# A nanobody against a GIY-YIG domain-containing protein

The surface covered by the nanobody was mostly helical, with aromatic side chains flanked by lysines and glutamates. It belonged to the target, a GIY-YIG domain-containing protein from Candidatus Thermoplasmatota. All structures were computed, and every binding outcome was a prediction from a modelled interface, not a measurement.

Target sequence: MVYNVYVIELDKEVLSSKKFREKNPHMDNRKACYYVGQTTHDPSTRFKQHKMGYKSNRFAKKYGLRLVPQIFTRFNPIAKRKQAEYIEWWIAEKLREKGHGVWSN

Starting nanobody: EVQLQASGGGFVQPGGSLRLSCAASGYTKLLYNMGWFRQAPGKEREFVSAITDFDEVTTYYADSVKGRFTISRDNSKNTVYLQMNSLRAEDTATYYCAPVLGLTGGRFGGLYAYWGQGTQVTVSS

This is the structural model for those sequences.
Amino acid sequence: MVYNVYVIELDKEVLSSKKFREKNPHMDNRKACYYVGQTTHDPSTRFKQHKMGYKSNRFAKKYGLRLVPQIFTRFNPIAKRKQAEYIEWWIAEKLREKGHGVWSN
Amino acid sequence: EVQLQASGGGFVQPGGSLRLSCAASGYTKLLYNMGWFRQAPGKEREFVSAITDFDEVTTYYADSVKGRFTISRDNSKNTVYLQMNSLRAEDTATYYCAPVLGLTGGRFGGLYAYWGQGTQVTVSS
Repeated sequence: MVYNVYVIELDKEVLSSKKFREKNPHMDNRKACYYVGQTTHDPSTRFKQHKMGYKSNRFAKKYGLRLVPQIFTRFNPIAKRKQAEYIEWWIAEKLREKGHGVWSN
Repeated sequence: EVQLQASGGGFVQPGGSLRLSCAASGYTKLLYNMGWFRQAPGKEREFVSAITDFDEVTTYYADSVKGRFTISRDNSKNTVYLQMNSLRAEDTATYYCAPVLGLTGGRFGGLYAYWGQGTQVTVSS
């Protein structure tokens, strides 16, 4: 019923991926890279799911280093799916605006 | 790709009215939470008004415009409007629209990369 957004910092080796670079043509290569997602689980649980390969995103699985609670905690919990989709998108776009590389679905 | 077009600005005398429009095309996530900002030359950008749809549709106004401006949305046209009444010289600025998210203290942050060229409002005798 409730949704959570979350942000995972990615190892900079993610920049070796052409698909990642294509989604981030204007990033500052010196800045951190992130995965942004939403889930009906706890963010800690969802991060572990990614690392174990359960319904995982390949970048979060291969390159995920840690959650970054300071970016996302204030938005949770979220009552409606469309609100969670908006916040997920908003966070991803704001990080890109600041020069970060970002993957989100 | 979402594109924003603010329009409806112009020259008007003090006490007059204008109606601004902000049309979005493409993916509709932007229609949920939109805001108006304004910037006069040499000044920092200022929040004007927002309309959000988290639990319910809610409207917000900067103190300087409360009672004079009304924000609304027409989902059938993918458009957000700002009705500006009782205009004053201090309302002179370029007005921009952007997707917003609420911040601490009742203020709003915007995705400023989206807002385009804006629309000029000039209030003068």

Numbering runs sequentially along each chain and follows no antibody scheme. Initially, the binder's CDR1 lay against target K82, Y86 and W89, its CDR2 met K80, K82, Q83 and I87, and its CDR3 spanned F75, Y86, W89, W90, E93, K94 and E97. Each candidate was made from, and compared with, the best design so far, called the working design.

## Candidate 1: N33H

In silico, N33H sharply lowered the expected affinity and was set aside. In CDR1, N33 had rested against target Y86 and made a backbone hydrogen bond to it. With histidine, no reliable pose emerged, perhaps because the ring needed more room than the site offered.

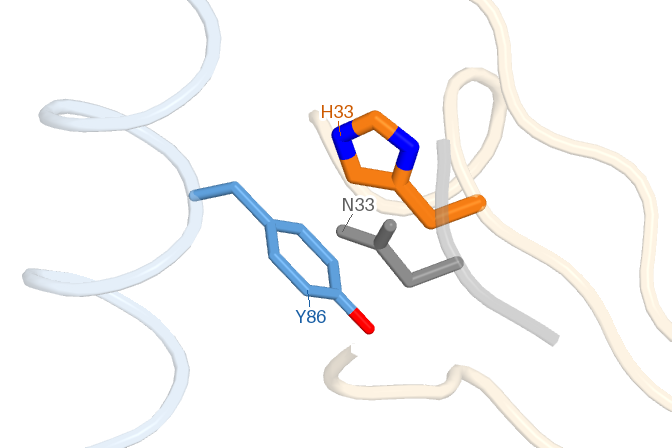
N33H beside target Y86, with the old side chain gray, the new one orange and target residues blue. In every panel, a dashed line is a polar contact in that particular model; a bond that most other predictions lack is treated as absent in the text.

## Candidate 2: G110E

The complex bearing G110E was predicted to be looser than with the working design. The CDR3 glycine had made a backbone hydrogen bond to target K94, whereas glutamate found no lasting partner. The pose shifted: binder Y32 and N33 lost their hold on target Y86, while L30 and F54 moved against it. The loop may have depended on glycine's backbone freedom, and G110 was retained.

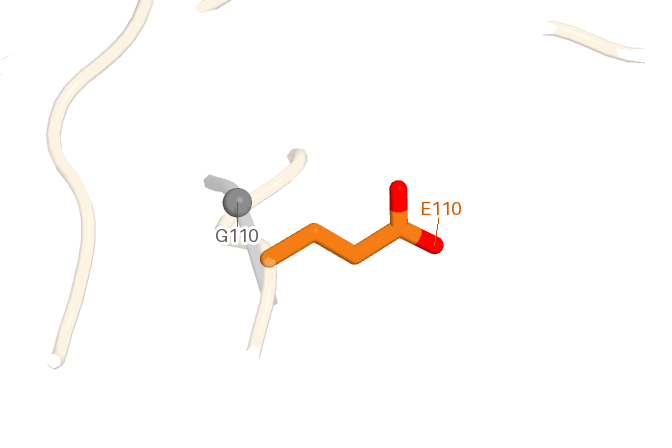
G110E, with the old binder laid onto the new pose and no target residue close enough to draw.

## Candidate 3: L101P and Y114P

The model's output for L101P with Y114P was severely impaired binding, and both were dropped. In CDR3, L101 had lain against target F75 and W90, while Y114 had contacted W89 and hydrogen-bonded to E93. No dependable pose was found. Proline restricts the backbone and lacks an amide hydrogen, so either substitution could have distorted the loop.

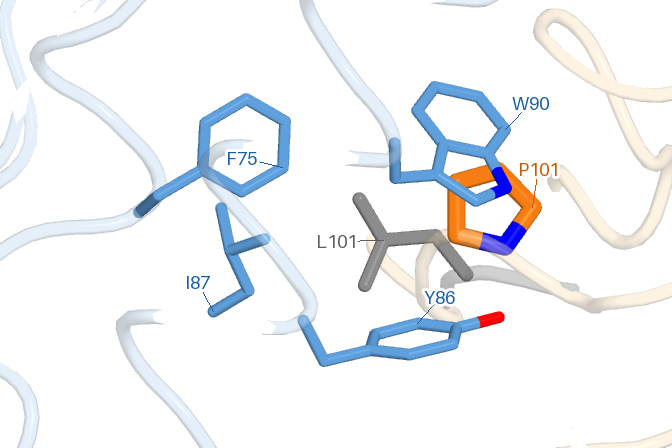
L101P, laid onto the earlier pose, with target F75, Y86, I87 and W90.

## Candidate 4: N33I and L103M

Judged against the working design, N33I with L103M greatly diminished predicted binding. The complex could not be placed with confidence, and neither was kept. Binder L103, in CDR3, had only grazed target R74, so suspicion fell more on position 33, where branched isoleucine may have crowded target Y86.

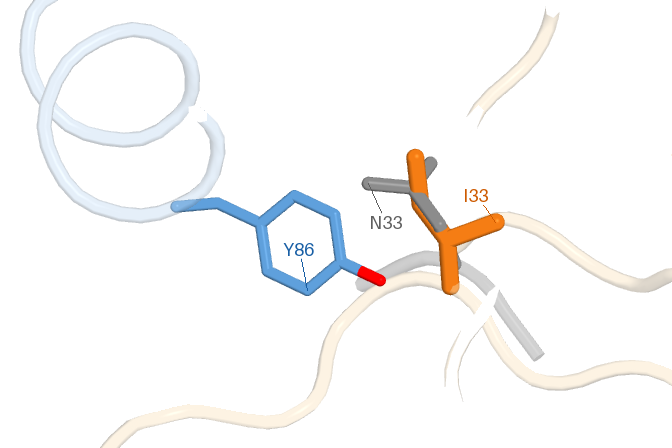
N33I beside target Y86.

## Candidate 5: Y114K

The computed affinity with Y114K trailed that of the working design, so tyrosine stayed. Lysine might have paired with target E93, but it merely brushed target H26, giving up the tyrosine's contacts with W89 and E93. Binder F54 and L101 gained contact with target Y86, but Y32 lost it, F54 left I87, and G110 lost its bond to K94.

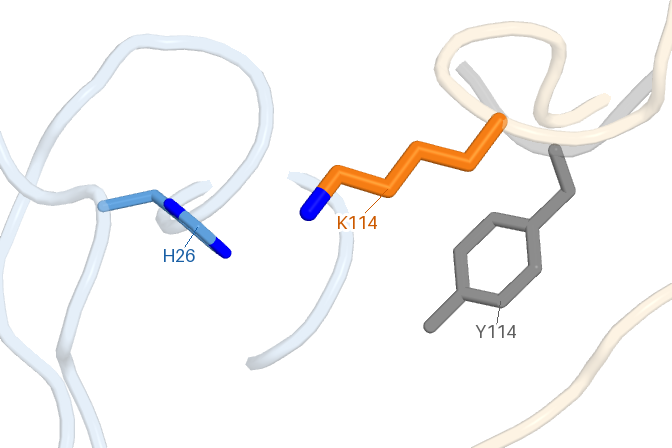
Y114K near target H26, with the old binder laid onto the new pose.

## Candidate 6: Y114H

For this binder, Y114H was predicted to hinder binding and was discarded. Histidine remained near target W89 and E93 but scarcely reached either. Again, binder L101 gained contact with target Y86, while the F54 contact with I87 and the G110 bond to K94 disappeared. Together with the lysine result, this suggested that the site needed tyrosine's broad ring and distant hydroxyl.

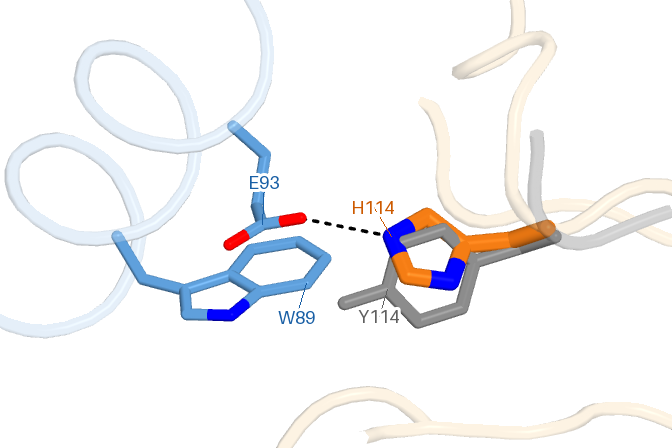
Y114H with target W89 and E93.

## Candidate 7: N33H, F54W, T104S and L111N

In silico, N33H, F54W, T104S and L111N together cut the expected affinity steeply, leaving no trustworthy pose. In CDR2, F54 had lain against target Q83 and I87. In CDR3, T104 had no steady partner, but L111 had covered target W89, W90, E93 and K94, a patch that polar asparagine probably suited poorly. N33H had already caused a large loss alone, so the others could not be judged. None was kept.

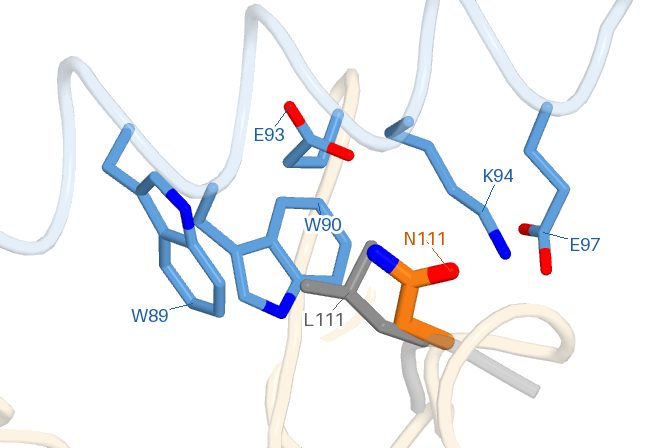
L111N, laid onto the earlier pose, with target W89, W90, E93, K94 and E97.

## Candidate 8: P99A and L101V

The complex bearing P99A and L101V was predicted to be far looser, with no well-defined pose, and the pair was rejected. Binder P99 had sat against target W89, and L101 against F75 and W90. Both substitutions trimmed nonpolar surface from CDR3, and alanine also freed a constrained backbone, but their effects could not be separated here.

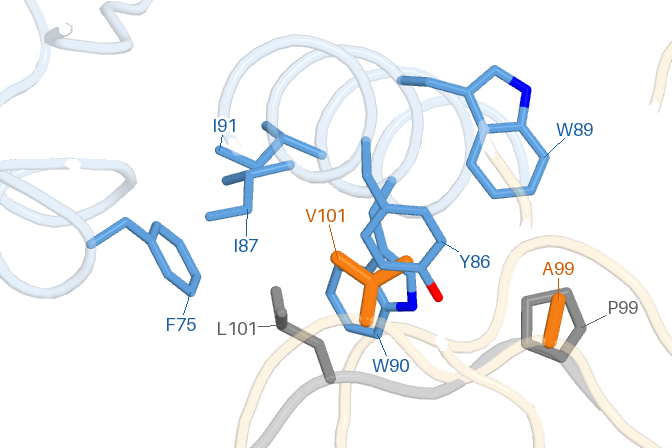
P99A and L101V, laid onto the earlier pose, with target F75, Y86, I87, W89, W90 and I91.

## Candidate 9: L30Y

The model's output for L30Y was improved binding, and this became the working design. The CDR1 leucine had reached only target W89, whereas tyrosine spanned E85, Y86 and W89. Binder Y32 and D53 also gained hydrogen bonds involving target K82, and F54 exchanged its contact with I87 for one with Y86. The larger ring plausibly covered more of the helix and settled its neighbours.

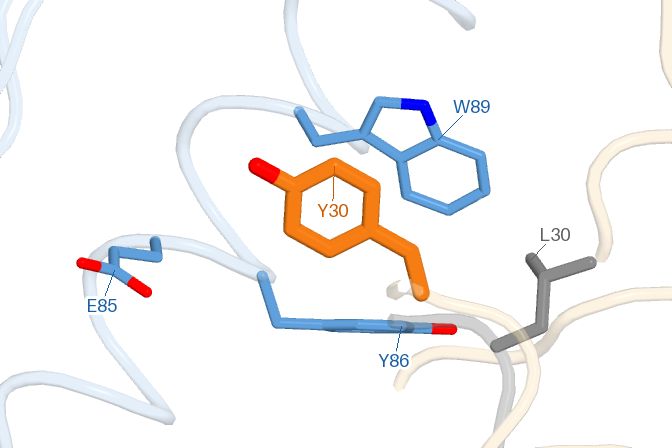
L30Y with target E85, Y86 and W89.

## Candidate 10: Y32D, N33V, D53Q and G110N

Against the working design, Y32D, N33V, D53Q and G110N greatly diminished predicted binding and were not adopted. No credible pose remained. The set removed the binder's Y32 ring from target K82 and Y86, and the charge behind D53's salt bridge to K82. It also placed a branched residue beside target Y86 and replaced the glycine bonded to K94. Any of these could have contributed.

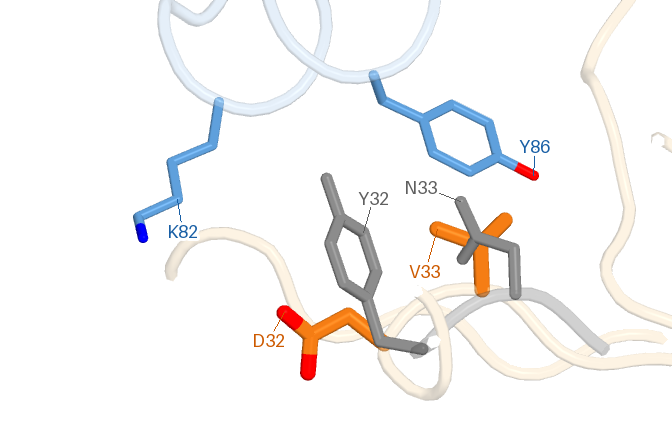
Y32D and N33V with target K82 and Y86.

## Candidate 11: K29N, Y30E, D53S and G110F

The computed affinity with K29N, Y30E, D53S and G110F fell far short of the working design's, which stayed in place. The pose was unresolved. Binder K29 had hardly reached target E85, but Y30E traded a well-seated ring for a negative charge near that glutamate, a possible source of repulsion. D53S removed the charge paired with target K82, and G110F added bulk near K94.

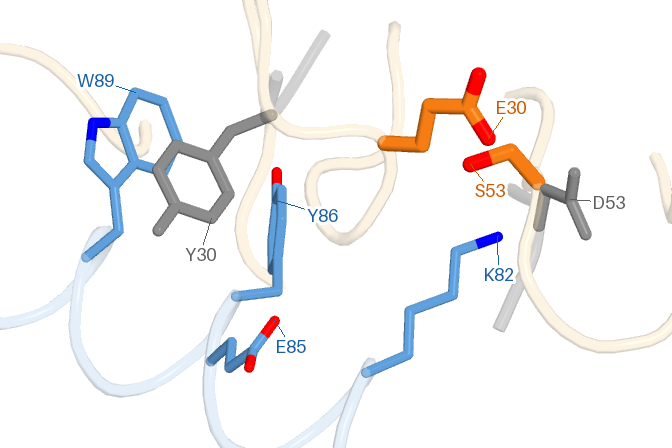
Y30E and D53S, laid onto the earlier pose, with target K82, E85, Y86 and W89.

## Candidate 12: N33A, L101V, L103N and G109E

For this binder, N33A, L101V, L103N and G109E were predicted to help binding, and all four were carried forward. Binder G109 had only skimmed target W90, whereas glutamate lay against it and formed a salt bridge with R74. A33 preserved both the packing and the backbone bond to target Y86, V101 kept F75, Y86 and W90, and N103 came lightly against R74.

Elsewhere, binder V2 and L31 gained contact with target W89, and F54 a backbone bond to K80. Binder Y30 left target Y86, and Y32 and D53 lost their recent hydrogen bonds to K82. The salt bridge was an appealing explanation, but no substitution was isolated. Valine's tolerance here pointed towards P99A as the trouble in candidate 8.

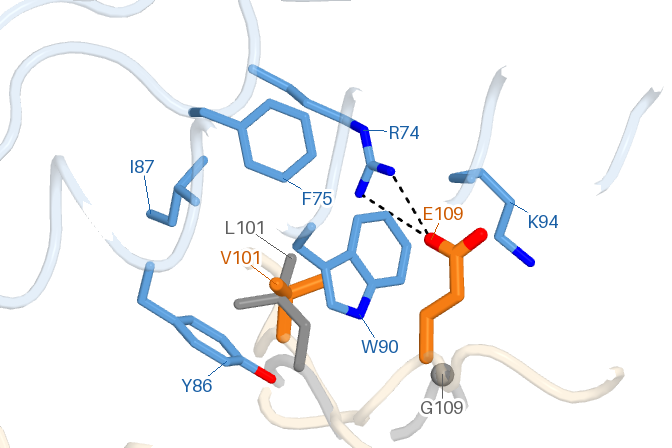
L101V and G109E with target R74, F75, Y86, I87, W90 and K94.

## Candidate 13: Y32K, F54L, G110K and Y112I

In silico, Y32K, F54L, G110K and Y112I lowered the expected affinity drastically and were set aside. No convincing pose was obtained. The binder gave up the rings of Y32 and F54, both against target K82 and Y86. It also changed CDR3 residues 110 and 112, whose backbones had bonded to target K94 and E97. The cause remained unassigned.

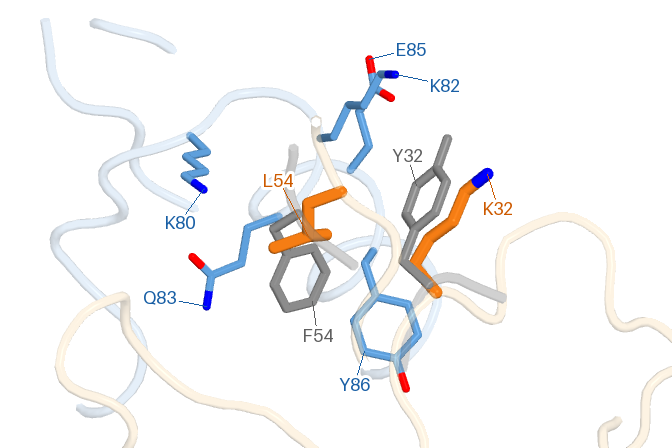
Y32K and F54L with target K80, K82, Q83, E85 and Y86.

## Candidate 14: Y32L, F54L, G110V and Y112F

The complex bearing Y32L, F54L, G110V and Y112F was predicted to be much looser, so none was retained. Binder L32 kept only target Y86, and L54 only Q83. V110 and F112 lost the backbone bonds to target K94 and E97 and instead met W90, the valine only faintly. Binder V2 left target W89, Y30 left E85, and P99 lost a backbone bond to W90. Staying hydrophobic was apparently insufficient to preserve the fit.

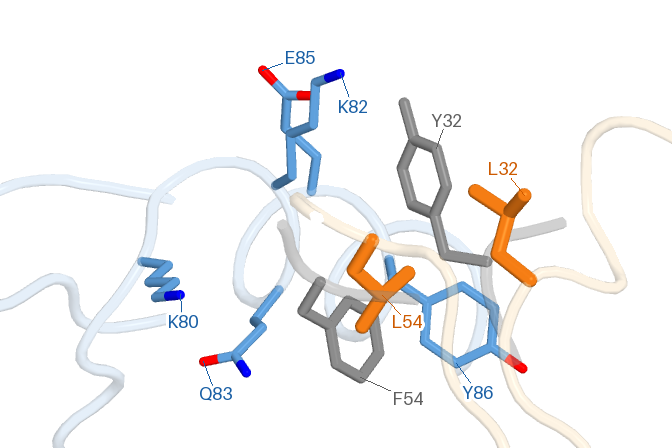
Y32L and F54L with target K80, K82, Q83, E85 and Y86.

## Candidate 15: Y32S, D53F, D55S and E56Y

The model's output for Y32S, D53F, D55S and E56Y was badly impaired binding with no settled pose, and the set was dropped. Serine removed the ring that binder Y32 had laid against target K82 and Y86. The three CDR2 acids had made only glancing contact around target K80 and K82, but losing them all may have weakened the attraction to those lysines.

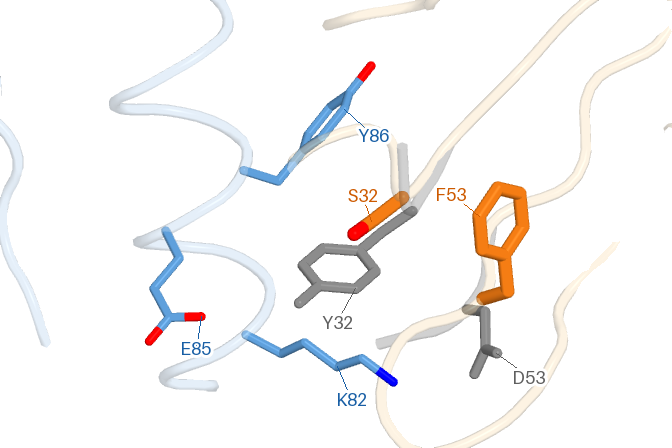
Y32S and D53F, laid onto the earlier pose, with target K82, E85 and Y86.

## Candidate 16: P99V

Judged against the working design, P99V greatly reduced predicted binding, and proline stayed. Binder P99 had rested on target W89 and made a backbone hydrogen bond to W90, whereas valine yielded no reliable pose. Since valine is nonpolar and similar in size, proline's ring probably mattered for shaping CDR3, consistent with the earlier loss involving P99A.

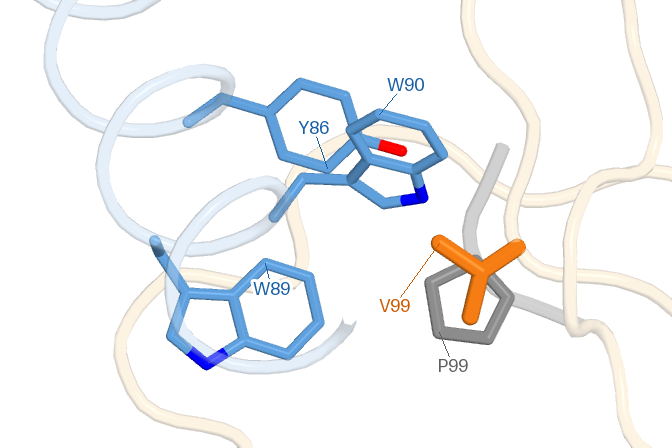
P99V with target Y86, W89 and W90.

## Candidate 17: Y32R and L111I

The computed affinity with Y32R and L111I exceeded that of the working design, and both were adopted. Binder I111 kept all the leucine's partners, target W89, W90, E93 and K94, and Y114 regained contact with W89. R32 still lay against target K82, but it lost Y86 and brought two positive charges close together. These contacts did not clearly explain the gain, and neither substitution was tested alone.

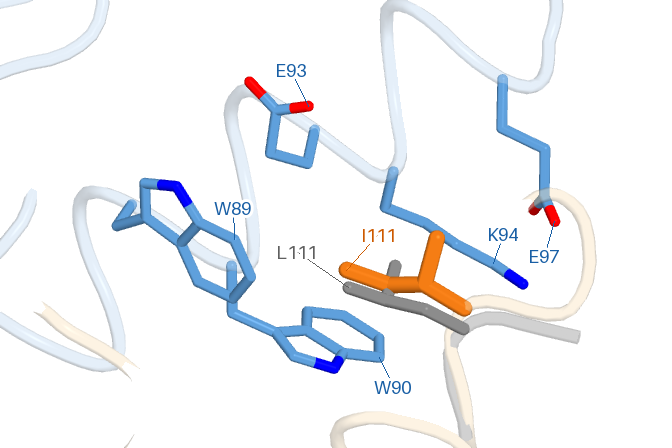
L111I with target W89, W90, E93, K94 and E97.

## Candidate 18: Y30L, A33N, D55L and I111F

For this binder, Y30L, A33N, D55L and I111F were predicted to hinder binding severely. The pose became uncertain, and none was kept. The first two restored starting residues, removing the ring against target E85 and W89 and enlarging the side chain beside Y86. D55L removed an acid that by then formed a salt bridge with target K82, while I111F may have crowded the target's tryptophans.

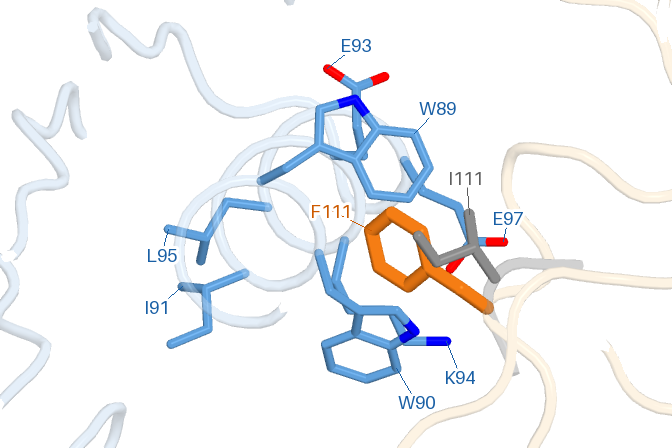
I111F, laid onto the earlier pose, with target W89, W90, I91, E93, K94, L95 and E97.

## Candidate 19: Y30F, R32V, I111V and Y112T

In silico, Y30F, R32V, I111V and Y112T lowered the expected affinity substantially and were rejected. Binder F30 lost target E85, V111 lost W89 and K94, and V2 left W89. There were gains too: V32 reached target Y86, T112 added a hydrogen bond to E97, and D53 replaced D55 in pairing with K82. Thinner packing around W89 may have outweighed these, although the combination left that unproven.

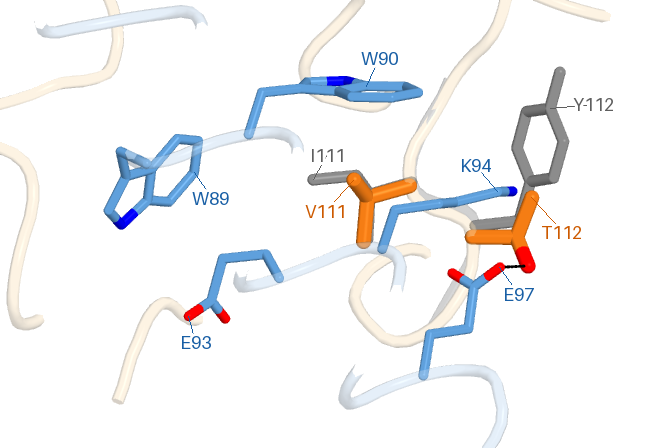
I111V and Y112T with target W89, W90, E93, K94 and E97.

## The resulting design

Candidate 17 was the best overall, with a confidently modelled interface and far better predicted binding than the start. It carried L30Y, Y32R, N33A, L101V, L103N, G109E and L111I.

Final nanobody: EVQLQASGGGFVQPGGSLRLSCAASGYTKYLRAMGWFRQAPGKEREFVSAITDFDEVTTYYADSVKGRFTISRDNSKNTVYLQMNSLRAEDTATYYCAPVVGNTGGRFEGIYAYWGQGTQVTVSS

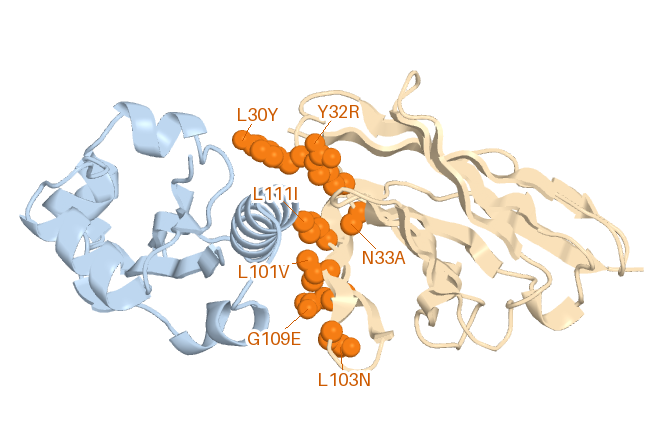
The whole final complex, with the target pale blue, the binder pale orange and side chains that differ from the start as orange spheres.

## What the predictions favored

The predictions favored close, largely nonpolar coverage of target Y86, W89 and W90. The best single-substitution evidence supported binder tyrosines at 30 and 114, proline at 99, and glycine at 110, whose backbone bonded to target K94. Evidence from combinations supported a small residue at 33, valine or leucine at 101, and isoleucine or leucine at 111. Binder F54 covered target Q83 and Y86, while the backbones of 112 and 113 held E97.

Around this core, the favored design placed acids opposite the target's basic residues: binder E109 with R74, D55 with K82, and E56 with K80. Their individual worth was not established. Arginine at 32 was tolerated beside target K82, but was not shown to help.

The predictions argued against bulky or branched residues at 33, replacing P99 or G110, and exchanging Y114 for lysine or histidine. Offering an opposite charge near a target residue, as G110E and Y114K did, was not enough when the existing fit was lost.